Side-chain replacements in an antibody Fv against an archaeal MoaD/ThiS family protein

The target was a protein, or possibly one domain of it, from an uncultured archaeon, belonging to the MoaD/ThiS family of ubiquitin-like sulfur carriers. Its site combined two arginine-bearing loop segments with a short stretch of helix.

Target sequence: MERNGTRETGRPGRPDIRLDGRKTAVVGRPGSVRELLALLKISPQEALVRVDGKIRPDGFGLAGAKKVEIIRVVFGG

Starting Fv: VH: QVQLVQSGGGVVQPGRSLKLSCLASGYTFDLYQMNWVKQRPGRGLEWIGRIRPSNGETHYNQDFKDRFTISRDKSKNTLYLQMNSLRPEDTAVYYCARDTVTGLADWGQGTLVTVSS VL: DIQMTQSPSTLSASVGDRVTITCKASENVDEILSWYQQKPGKAPKLLIYGASSLETGVPSRFSGSGSGTDFTLTISSLQPDDFATYYCGQQYSETLTFGQGTKVEVK

This is the structural model for those sequences.
């Protein structure tokens, strides 16, 4: 990873994380959709994750994400 | 059940090196960031840094990054702290701790390092 | 780095007292503020996360409040098991920082 402008003093942004529309506190810093779902104890099979407006697979990285929405889905029996 | 079992401490002379270990079990090691925390005798908690086990990415407290290196071995579910050029002020208990949704919820038992001539 | 300052450094109290500890951050940390309890010879134990949420198994006499830069831990009626040192810690930034600690001791 190449650092550009290493003099940046800005604070790291934390994404707005929502579970089924409600703001959800996540203290850990997940680096991917998979890590986020693990922190929340949600199986990748039971939820869709939208990162900045677009549905993403569980391997998708969250660096720089501003809004992450977790949408639980109903599974047939 | 999550367990973090620490080892590798001891008494060492100034200027020497030491590598601490933290063996993790009871969860999927790759999915949670891991931290090292220092506590000098009678003093408060001081964060050393953290690592993302899946890719090895680290973040450090600037006070430690020139002499301390955090690494892991995914095949052994083990977190490491390499400490170089040890000084008397490095005498402390060192903890490993796992990030969870609630913060540092899981802690190892601590490893004492004594740096003395 | 975000500096965390606790007050007081030491607090003498009796069983049954209401205990209040404050933590001030040098910069906004939203609600990403945790409280830890530590007894001698033991690892820290997480009590409160997200400023006000109780970790599983923590007695309801513990409560937390605040957001932004000013935070408070309250023990509504101190019990013998509560004599310990308490730390706040922020994880809002990429560097985790702790307050210097507050020792709650027998009056």
């Amino acid at each position: 990873m190449e650092r550009n402008g290493t003099r940046e003093t800005g604070r790291p942004g934390r994404p707005d994380i929502r579970l089924d529309g409600r703001k959800t506190a996540v203290v850990g810093r997940p680096g991917s959709v998979r890590e986020l779902l693990a922190l929340l104890k949600i199986s990748p099979q039971e939820a869709l994750v939208r990162v900045d407006g677009k549905i993403r697979p569980d391997g998708f990285g969250l660096a720089g994400a501003k809004k992450v929405e977790i949408i639980r889905v109903v599974f047939g029996g | 059940q999550v367990q973090l079992v620490q080892s590798g401490g001891g008494v060492v002379q100034p200027g020497r090196s030491l590598k601490l270990s933290c063996l993790a079990s009871g969860y999927t090691f790759d999915l949670y960031q891991m931290n090292w925390v220092k506590q000098r005798p009678g003093r408060g908690l001081e964060w050393i840094g953290r690592i993302r086990p899946s890719n090895g990415e680290t973040h450090y407290n600037q006070d430690f990054k020139d002499r301390f290196t955090i690494s892991r071995d995914k095949s052994k579910n083990t977190l490491y702290l390499q400490m170089n050029s040890l000084r008397p002020e490095d005498t402390a208990v060192y903890y490993c701790a796992r990030d969870t949704v609630t913060g540092l919820a899981d802690w190892g038992q601590g490893t004492l390092v004594t740096v003395s001539s | 780095d975000i500096q965390m300052t606790q007050s007081p450094s030491t607090l003498s109290a009796s069983v049954g007292d209401r205990v209040t500890i404050t933590c001030k951050a040098s910069e906004n940390v939203d609600e990403i503020l945790s409280w830890y309890q530590q007894k001698p010879g033991k690892a820290p134990k997480l009590l409160i996360y997200g400023a006000s949420s109780l970790e599983t198994g923590v007695p309801s006499r513990f409560s937390g409040s605040g957001s932004g830069t000013d935070f408070t831990l309250t023990i509504s009626s101190l019990q013998p098991d509560d004599f310990a040192t308490y730390y706040c810690g922020q994880q809002y930034s990429e560097t985790l920082t702790f307050g210097q600690g507050t020792k709650v001791e027998v009056k």

The loop segments lay within G10 to R14 and A25 to S32, and the helical part within R34 to L40. Binder residues are marked HC or LC for the heavy or light chain, numbered sequentially along each, and unmarked residues are the target's. All structures and outcomes came from computational prediction, not measurement. Each candidate was made from, and compared with, the best design so far, called the reference.

1. The first candidate combined HC R52H and LC Y49H. HC R52, in CDR-H2, had formed a salt bridge with E35 and a hydrogen bond to the R29 backbone, while framework residue LC Y49 only grazed V27. Swapping in the histidines was predicted to leave a much weaker binder, and no reliable pose emerged. A shorter, mostly neutral histidine would struggle to keep the salt bridge, though either replacement could have been responsible.

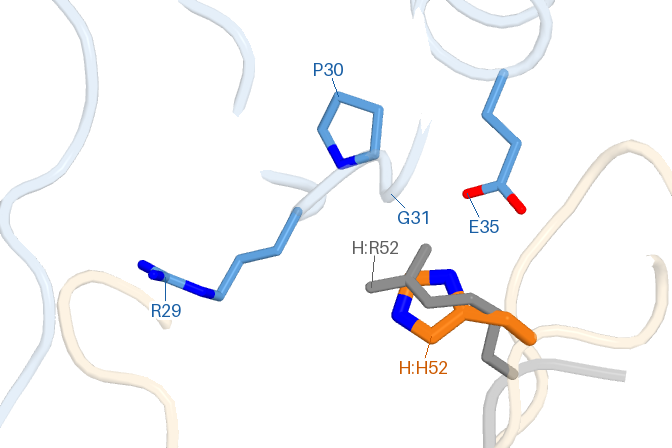
HC R52H is shown near target R29 and E35, with the old side chain gray, the new one orange and target residues blue. Only one of the repeated predictions is pictured each time, with dashes for its possible hydrogen bonds; a bond that most other predictions lack is treated as absent in the text.

2. Next came HC V101L with LC I32D. HC V101, in CDR-H3, had nestled against V26 and L39 and hydrogen-bonded to V27, backbone to backbone. LC I32, in CDR-L1, had brushed R14 and V27. The pair was computed to be highly unfavorable for binding. The leucine kept V26 and the backbone bond but traded L39 for L40, and the aspartate formed a salt bridge with R11. That new charge pair may not have offset the altered hydrophobic packing.

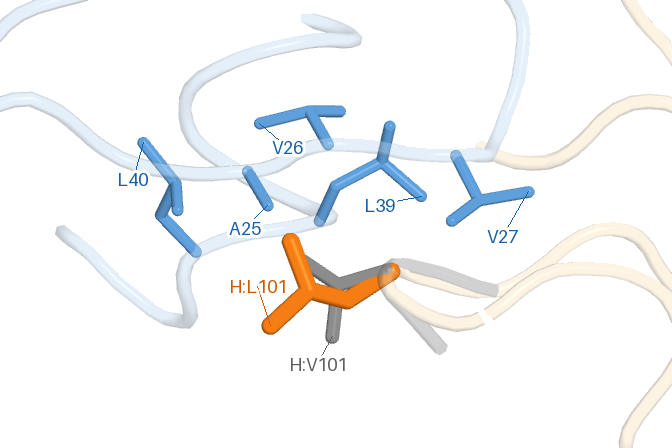
HC V101L is shown with target V26, V27, L39 and L40.

3. HC R50Y was paired with HC G103F. HC R50 had sat close to the like charge of R29, and HC G103 had been at the fringe of V27. In this variant, the modelled hold on the target was far weaker, and the Fv could not be placed with confidence. Any relief of repulsion was perhaps outweighed by the difficulty of fitting two aromatic rings, one where there had been no side chain.

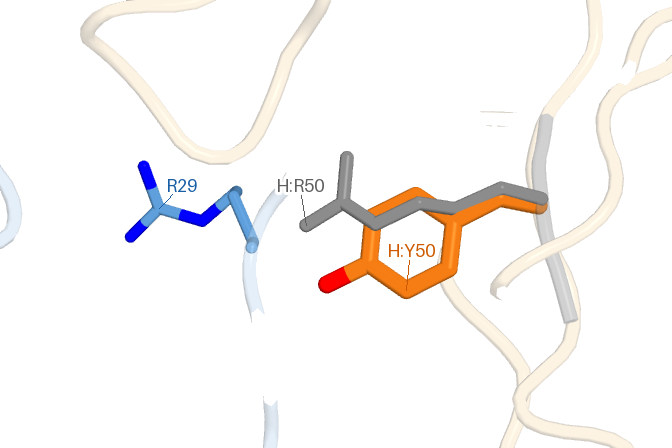
HC R50Y is shown near target R29, with the variant laid onto the earlier design's pose.

4. LC E27V replaced a CDR-L1 glutamate that had no persistent contact with the target. By the prediction, it probably improved binding, and this candidate became the reference. The valine made no lasting contact either, so the contacts did not explain the gain, although an indirect effect on the loop was possible.

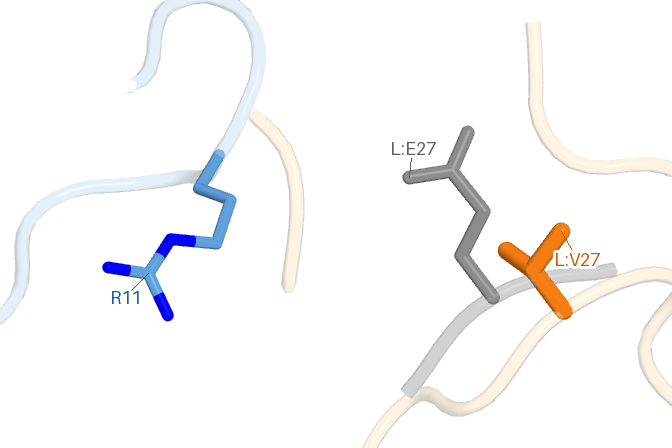
LC E27V is shown with target R11.

5. HC L31F changed a CDR-H1 leucine that had rested against R34 and A38 on the helix. Owing to this replacement, the modelled complex weakened sharply. The phenylalanine touched the same two residues, so no lost contact accounted for the drop. A rigid, flat ring may have fitted this surface less well than leucine.

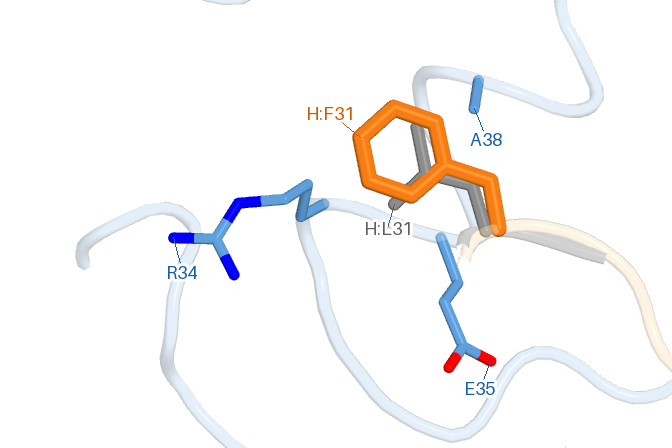
HC L31F is shown with target R34, E35 and A38.

6. LC S93K altered a CDR-L3 serine whose backbone had hydrogen-bonded to R29. With the lysine present, the hold on the target was expected to loosen greatly. The hydrogen bond disappeared, leaving only a glancing contact with R29. A positive charge beside that arginine may have pushed the two loops apart.

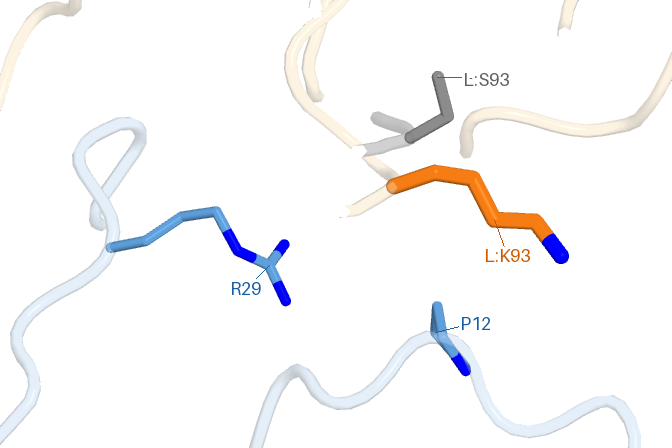
LC S93K is shown with target P12 and R29.

7. LC Q91L replaced a CDR-L3 glutamine that had lain against V27 and hydrogen-bonded to R14 through its backbone. Swapping in leucine was predicted to give a far weaker binder. Both interactions survived, leaving the loss unexplained by the contacts. The glutamine amide may have helped to support the binder's own loops.

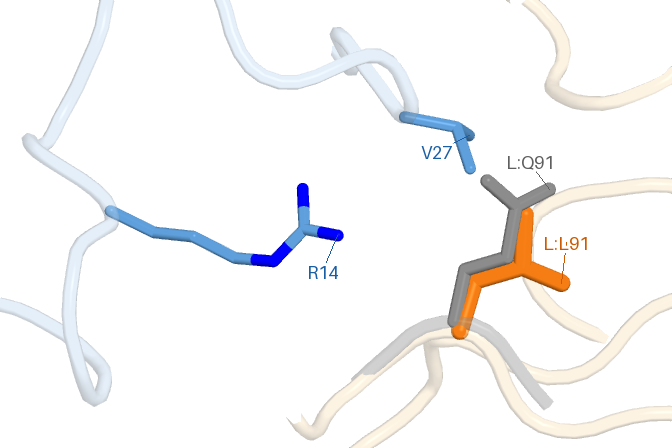
LC Q91L is shown with target R14 and V27.

8. HC Y32W enlarged a CDR-H1 tyrosine that had leaned on A38 and L39 and hydrogen-bonded to the A38 backbone. The replacement was computed to be strongly unfavorable for binding, and the model found no convincing arrangement of the complex. The double ring was probably too bulky for the space beside the helix.

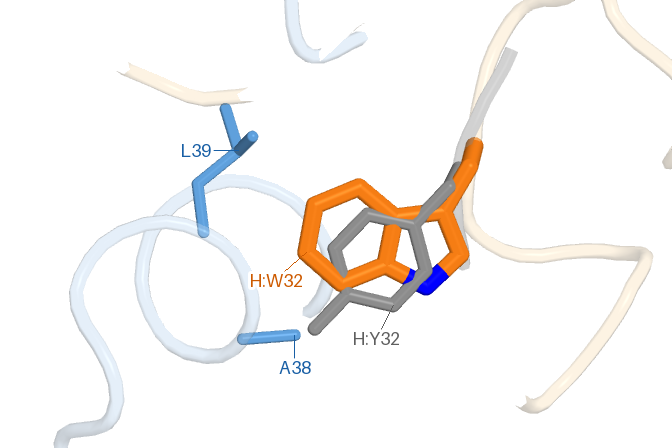
HC Y32W is shown with target A38 and L39.

9. HC L31T came with LC E94D. HC L31 had covered R34 and A38, while LC E94, in CDR-L3, had lain along R29 and formed a salt bridge with it. In this variant, the predicted hold was much weaker and the pose uncertain. Both side chains became shorter, so lost reach toward the helix, toward R29 or toward both was a plausible cause.

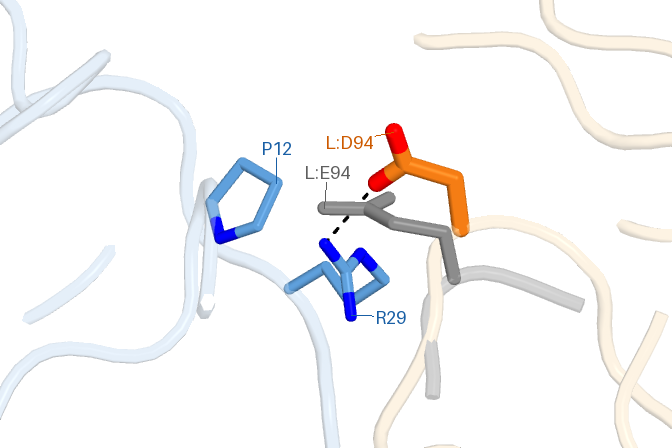
LC E94D is shown with target P12 and R29.

10. HC L31K, tried alone, put a lysine in place of the leucine against R34 and A38. According to the model, it probably impaired binding severely, and no dependable pose remained. A positive charge next to R34 was likely a poor exchange for leucine's compact nonpolar surface.

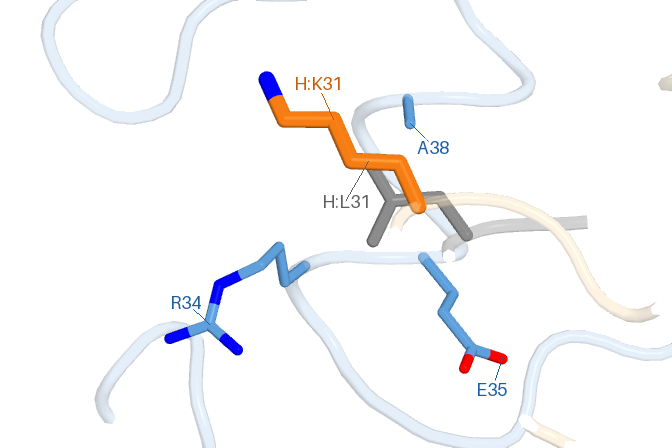
HC L31K is shown with target R34, E35 and A38.

11. HC V101T was combined with LC I32V. HC V101 had contacted V26 and L39 and bonded to the V27 backbone, and in this reference LC I32 lay against R14. Owing to the pair, the computed complex weakened greatly. The threonine kept the backbone bond and L39 and reached L40, but lost V26, while the valine still met R14. A hydroxyl may have been ill suited to the hydrophobic patch, though its effect was not isolated.

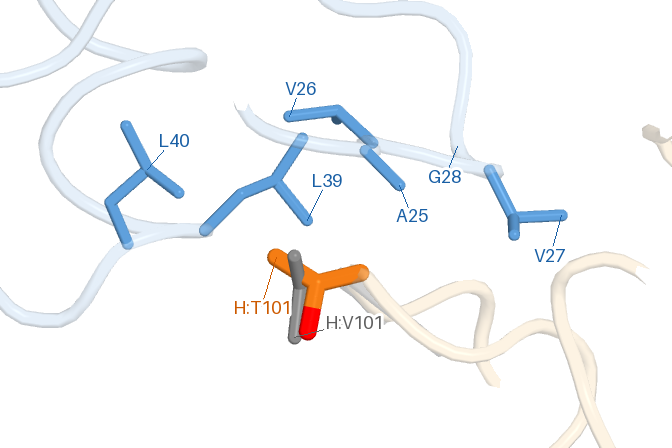
HC V101T is shown with target V26, V27, L39 and L40.

12. LC I32L was paired with LC Y92W. LC I32 had touched R14, while LC Y92, in CDR-L3, had rested on P12 and hydrogen-bonded to R29 through its backbone. With both replacements present, the hold on the target was expected to stay about the same, and neither was carried forward. The earlier contacts persisted, with the leucine adding V27 and the tryptophan R11. This edge of the site appeared to have room for the changes without rewarding them.

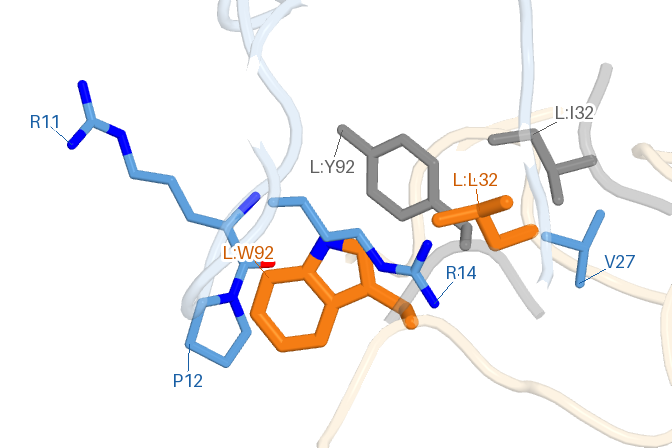
LC Y92W and LC I32L are shown with target R11, P12, R14 and V27.

13. HC L31S and HC R52Y replaced the leucine against R34 and A38 and the arginine that had engaged E35 and the R29 backbone. Swapping in both was predicted to leave a much weaker binder, whose position on the target was unresolved. Serine offered little nonpolar surface and tyrosine no charge for E35, and either shortcoming might have sufficed.

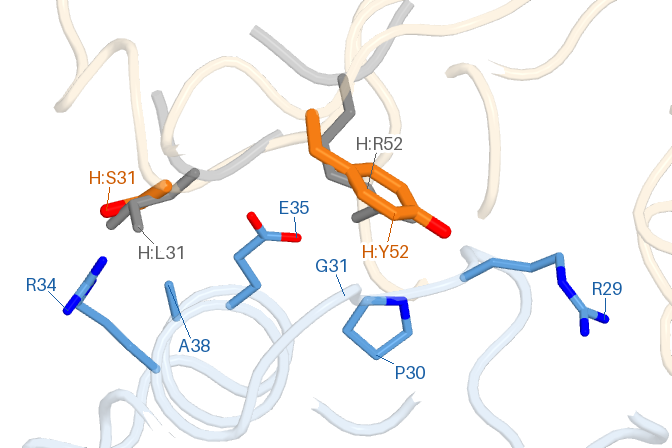
HC R52Y and HC L31S are shown with target R29, R34, E35 and A38.

14. LC Y92L removed the ring that had lain on P12, at a position whose backbone bonded to R29. It was computed to be unfavorable for binding. The leucine met R11 instead of P12, and its backbone bonded to both R14 and R29, while LC I32 lost its contact with R14. Together with candidate 12, this suggested that a broad aromatic face served better here.

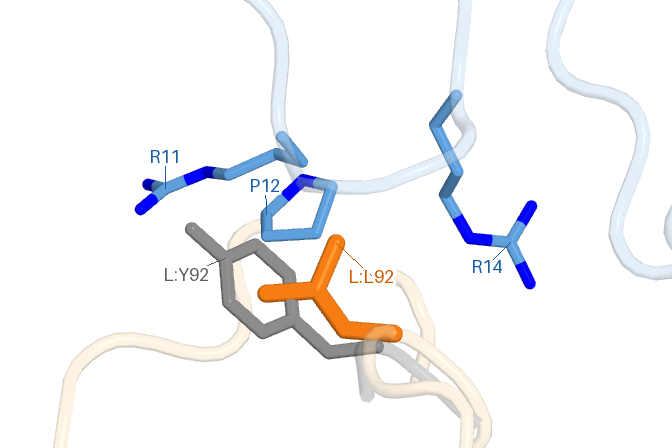
LC Y92L is shown with target R11, P12 and R14.

15. HC D30L in CDR-H1 was combined with HC S54D in CDR-H2, both replacing residues that had only skimmed E35. In this variant, the modelled hold was far weaker. The pose shifted, with both new residues marginally touching E35 and the aspartate also R34. HC R52 gained contact with G31, and HC D99 met G28 and bonded to the R29 backbone, but HC Y32 lost its packing against A38 and HC R52 its bond to R29. An acid at HC position 54 may have been repelled by E35, though the pair could not be separated.

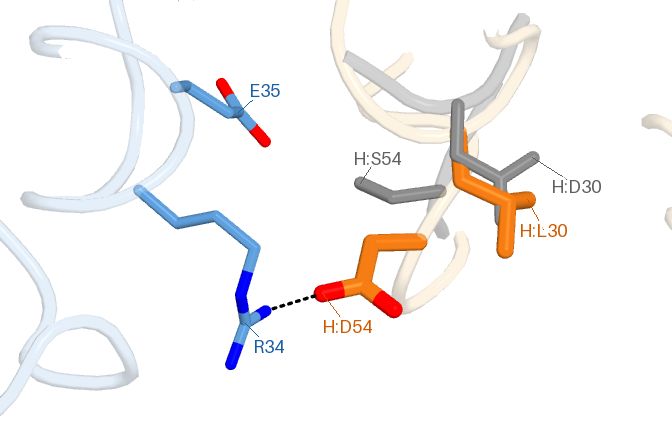
HC S54D and HC D30L are shown with target R34 and E35.

16. LC I32P put proline in place of the isoleucine against R14. The prediction indicated that it probably impaired binding. Proline still touched R14, so the cost may have come from constraining the CDR-L1 backbone.

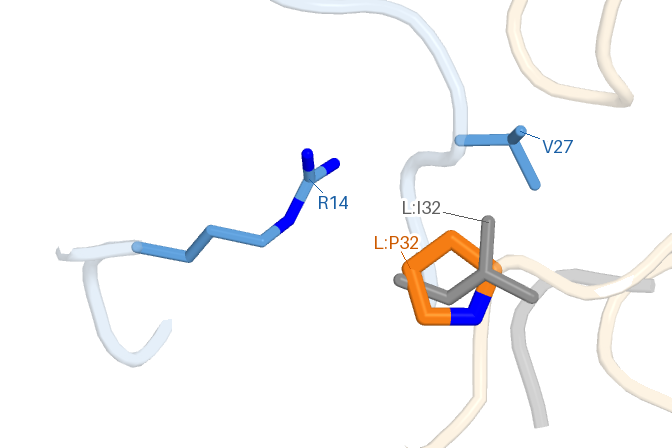
LC I32P is shown with target R14 and V27.

17. HC D99S changed a CDR-H3 aspartate that had made only slight contact with G28 and L39. Owing to this replacement, the predicted complex weakened drastically and had no trustworthy pose. Such slight contacts hardly explained the result. The carboxylate may have shaped CDR-H3 or balanced nearby positive charge.

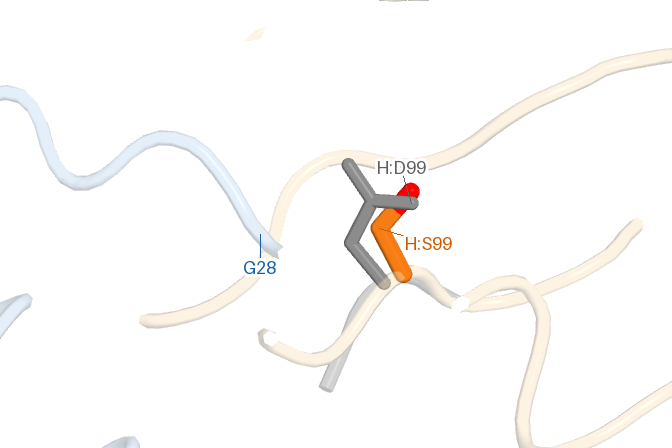
HC D99S is shown near target G28, with the variant laid onto the earlier design's pose.

18. HC Y32F came with HC S54A, each removing a hydroxyl. HC Y32 had contacted A38 and L39 and bonded to the A38 backbone, while HC S54 had grazed E35. With both present, the hold on the target was expected to tighten, and the candidate became the reference. The phenylalanine kept both packing contacts without the hydrogen bond, and the alanine still grazed E35. HC R52 lost its bond to R29 but gained contact with G31, and LC Y92 met R11. Ring fit seemed to matter more than the tyrosine's hydrogen bond, although neither replacement could be credited alone.

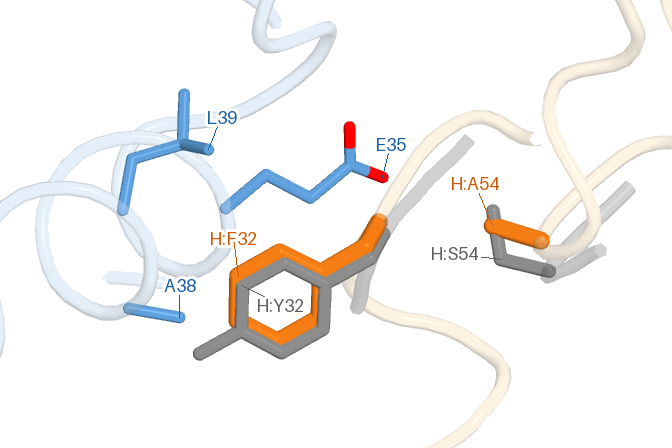
HC Y32F and HC S54A are shown with target E35, A38 and L39.

Candidate 18 was the best design overall, carrying LC E27V, HC Y32F and HC S54A. It was predicted to bind far better than the starting Fv, with moderate confidence in the modelled interface.

Final Fv: VH: QVQLVQSGGGVVQPGRSLKLSCLASGYTFDLFQMNWVKQRPGRGLEWIGRIRPANGETHYNQDFKDRFTISRDKSKNTLYLQMNSLRPEDTAVYYCARDTVTGLADWGQGTLVTVSS VL: DIQMTQSPSTLSASVGDRVTITCKASVNVDEILSWYQQKPGKAPKLLIYGASSLETGVPSRFSGSGSGTDFTLTISSLQPDDFATYYCGQQYSETLTFGQGTKVEVK

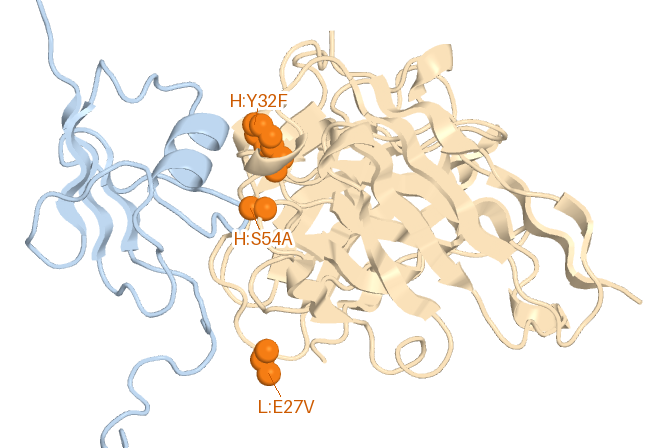
The final complex is shown with the target pale blue, the binder pale orange and the side chains that differ from the start as orange spheres.

Against this target, the predictions favored closely fitted nonpolar side chains along the helix: leucine at HC 31 against R34 and A38, and a single aromatic ring at HC 32 against A38 and L39. Valine at HC 101 met V26 and L39, while the backbones of HC T100 and HC V101 paired with G28 and V27. HC D99, beside G28, was best left acidic.

Charged partners in the favored design were HC R52 for E35, LC E94 for R29 and LC D30 for R11, the last never varied. R29 also received hydrogen bonds from HC Q33 and the backbones of LC Y92 and LC S93. Near R11, P12 and R14, the predictions favored an aromatic at LC 92, glutamine at LC 91 and isoleucine or perhaps leucine at LC 32. At the margins, they favored valine at LC 27 and, in company with HC F32, alanine at HC 54.

The predictions argued against new lysines beside R29 or R34, larger rings at HC 31 and HC 32, and proline at LC 32. Less certainly, because these came in pairs, they disfavored replacing HC R52 or HC V101 and adding an acid beside E35. Extra contacts alone were no guide to a better predicted binder.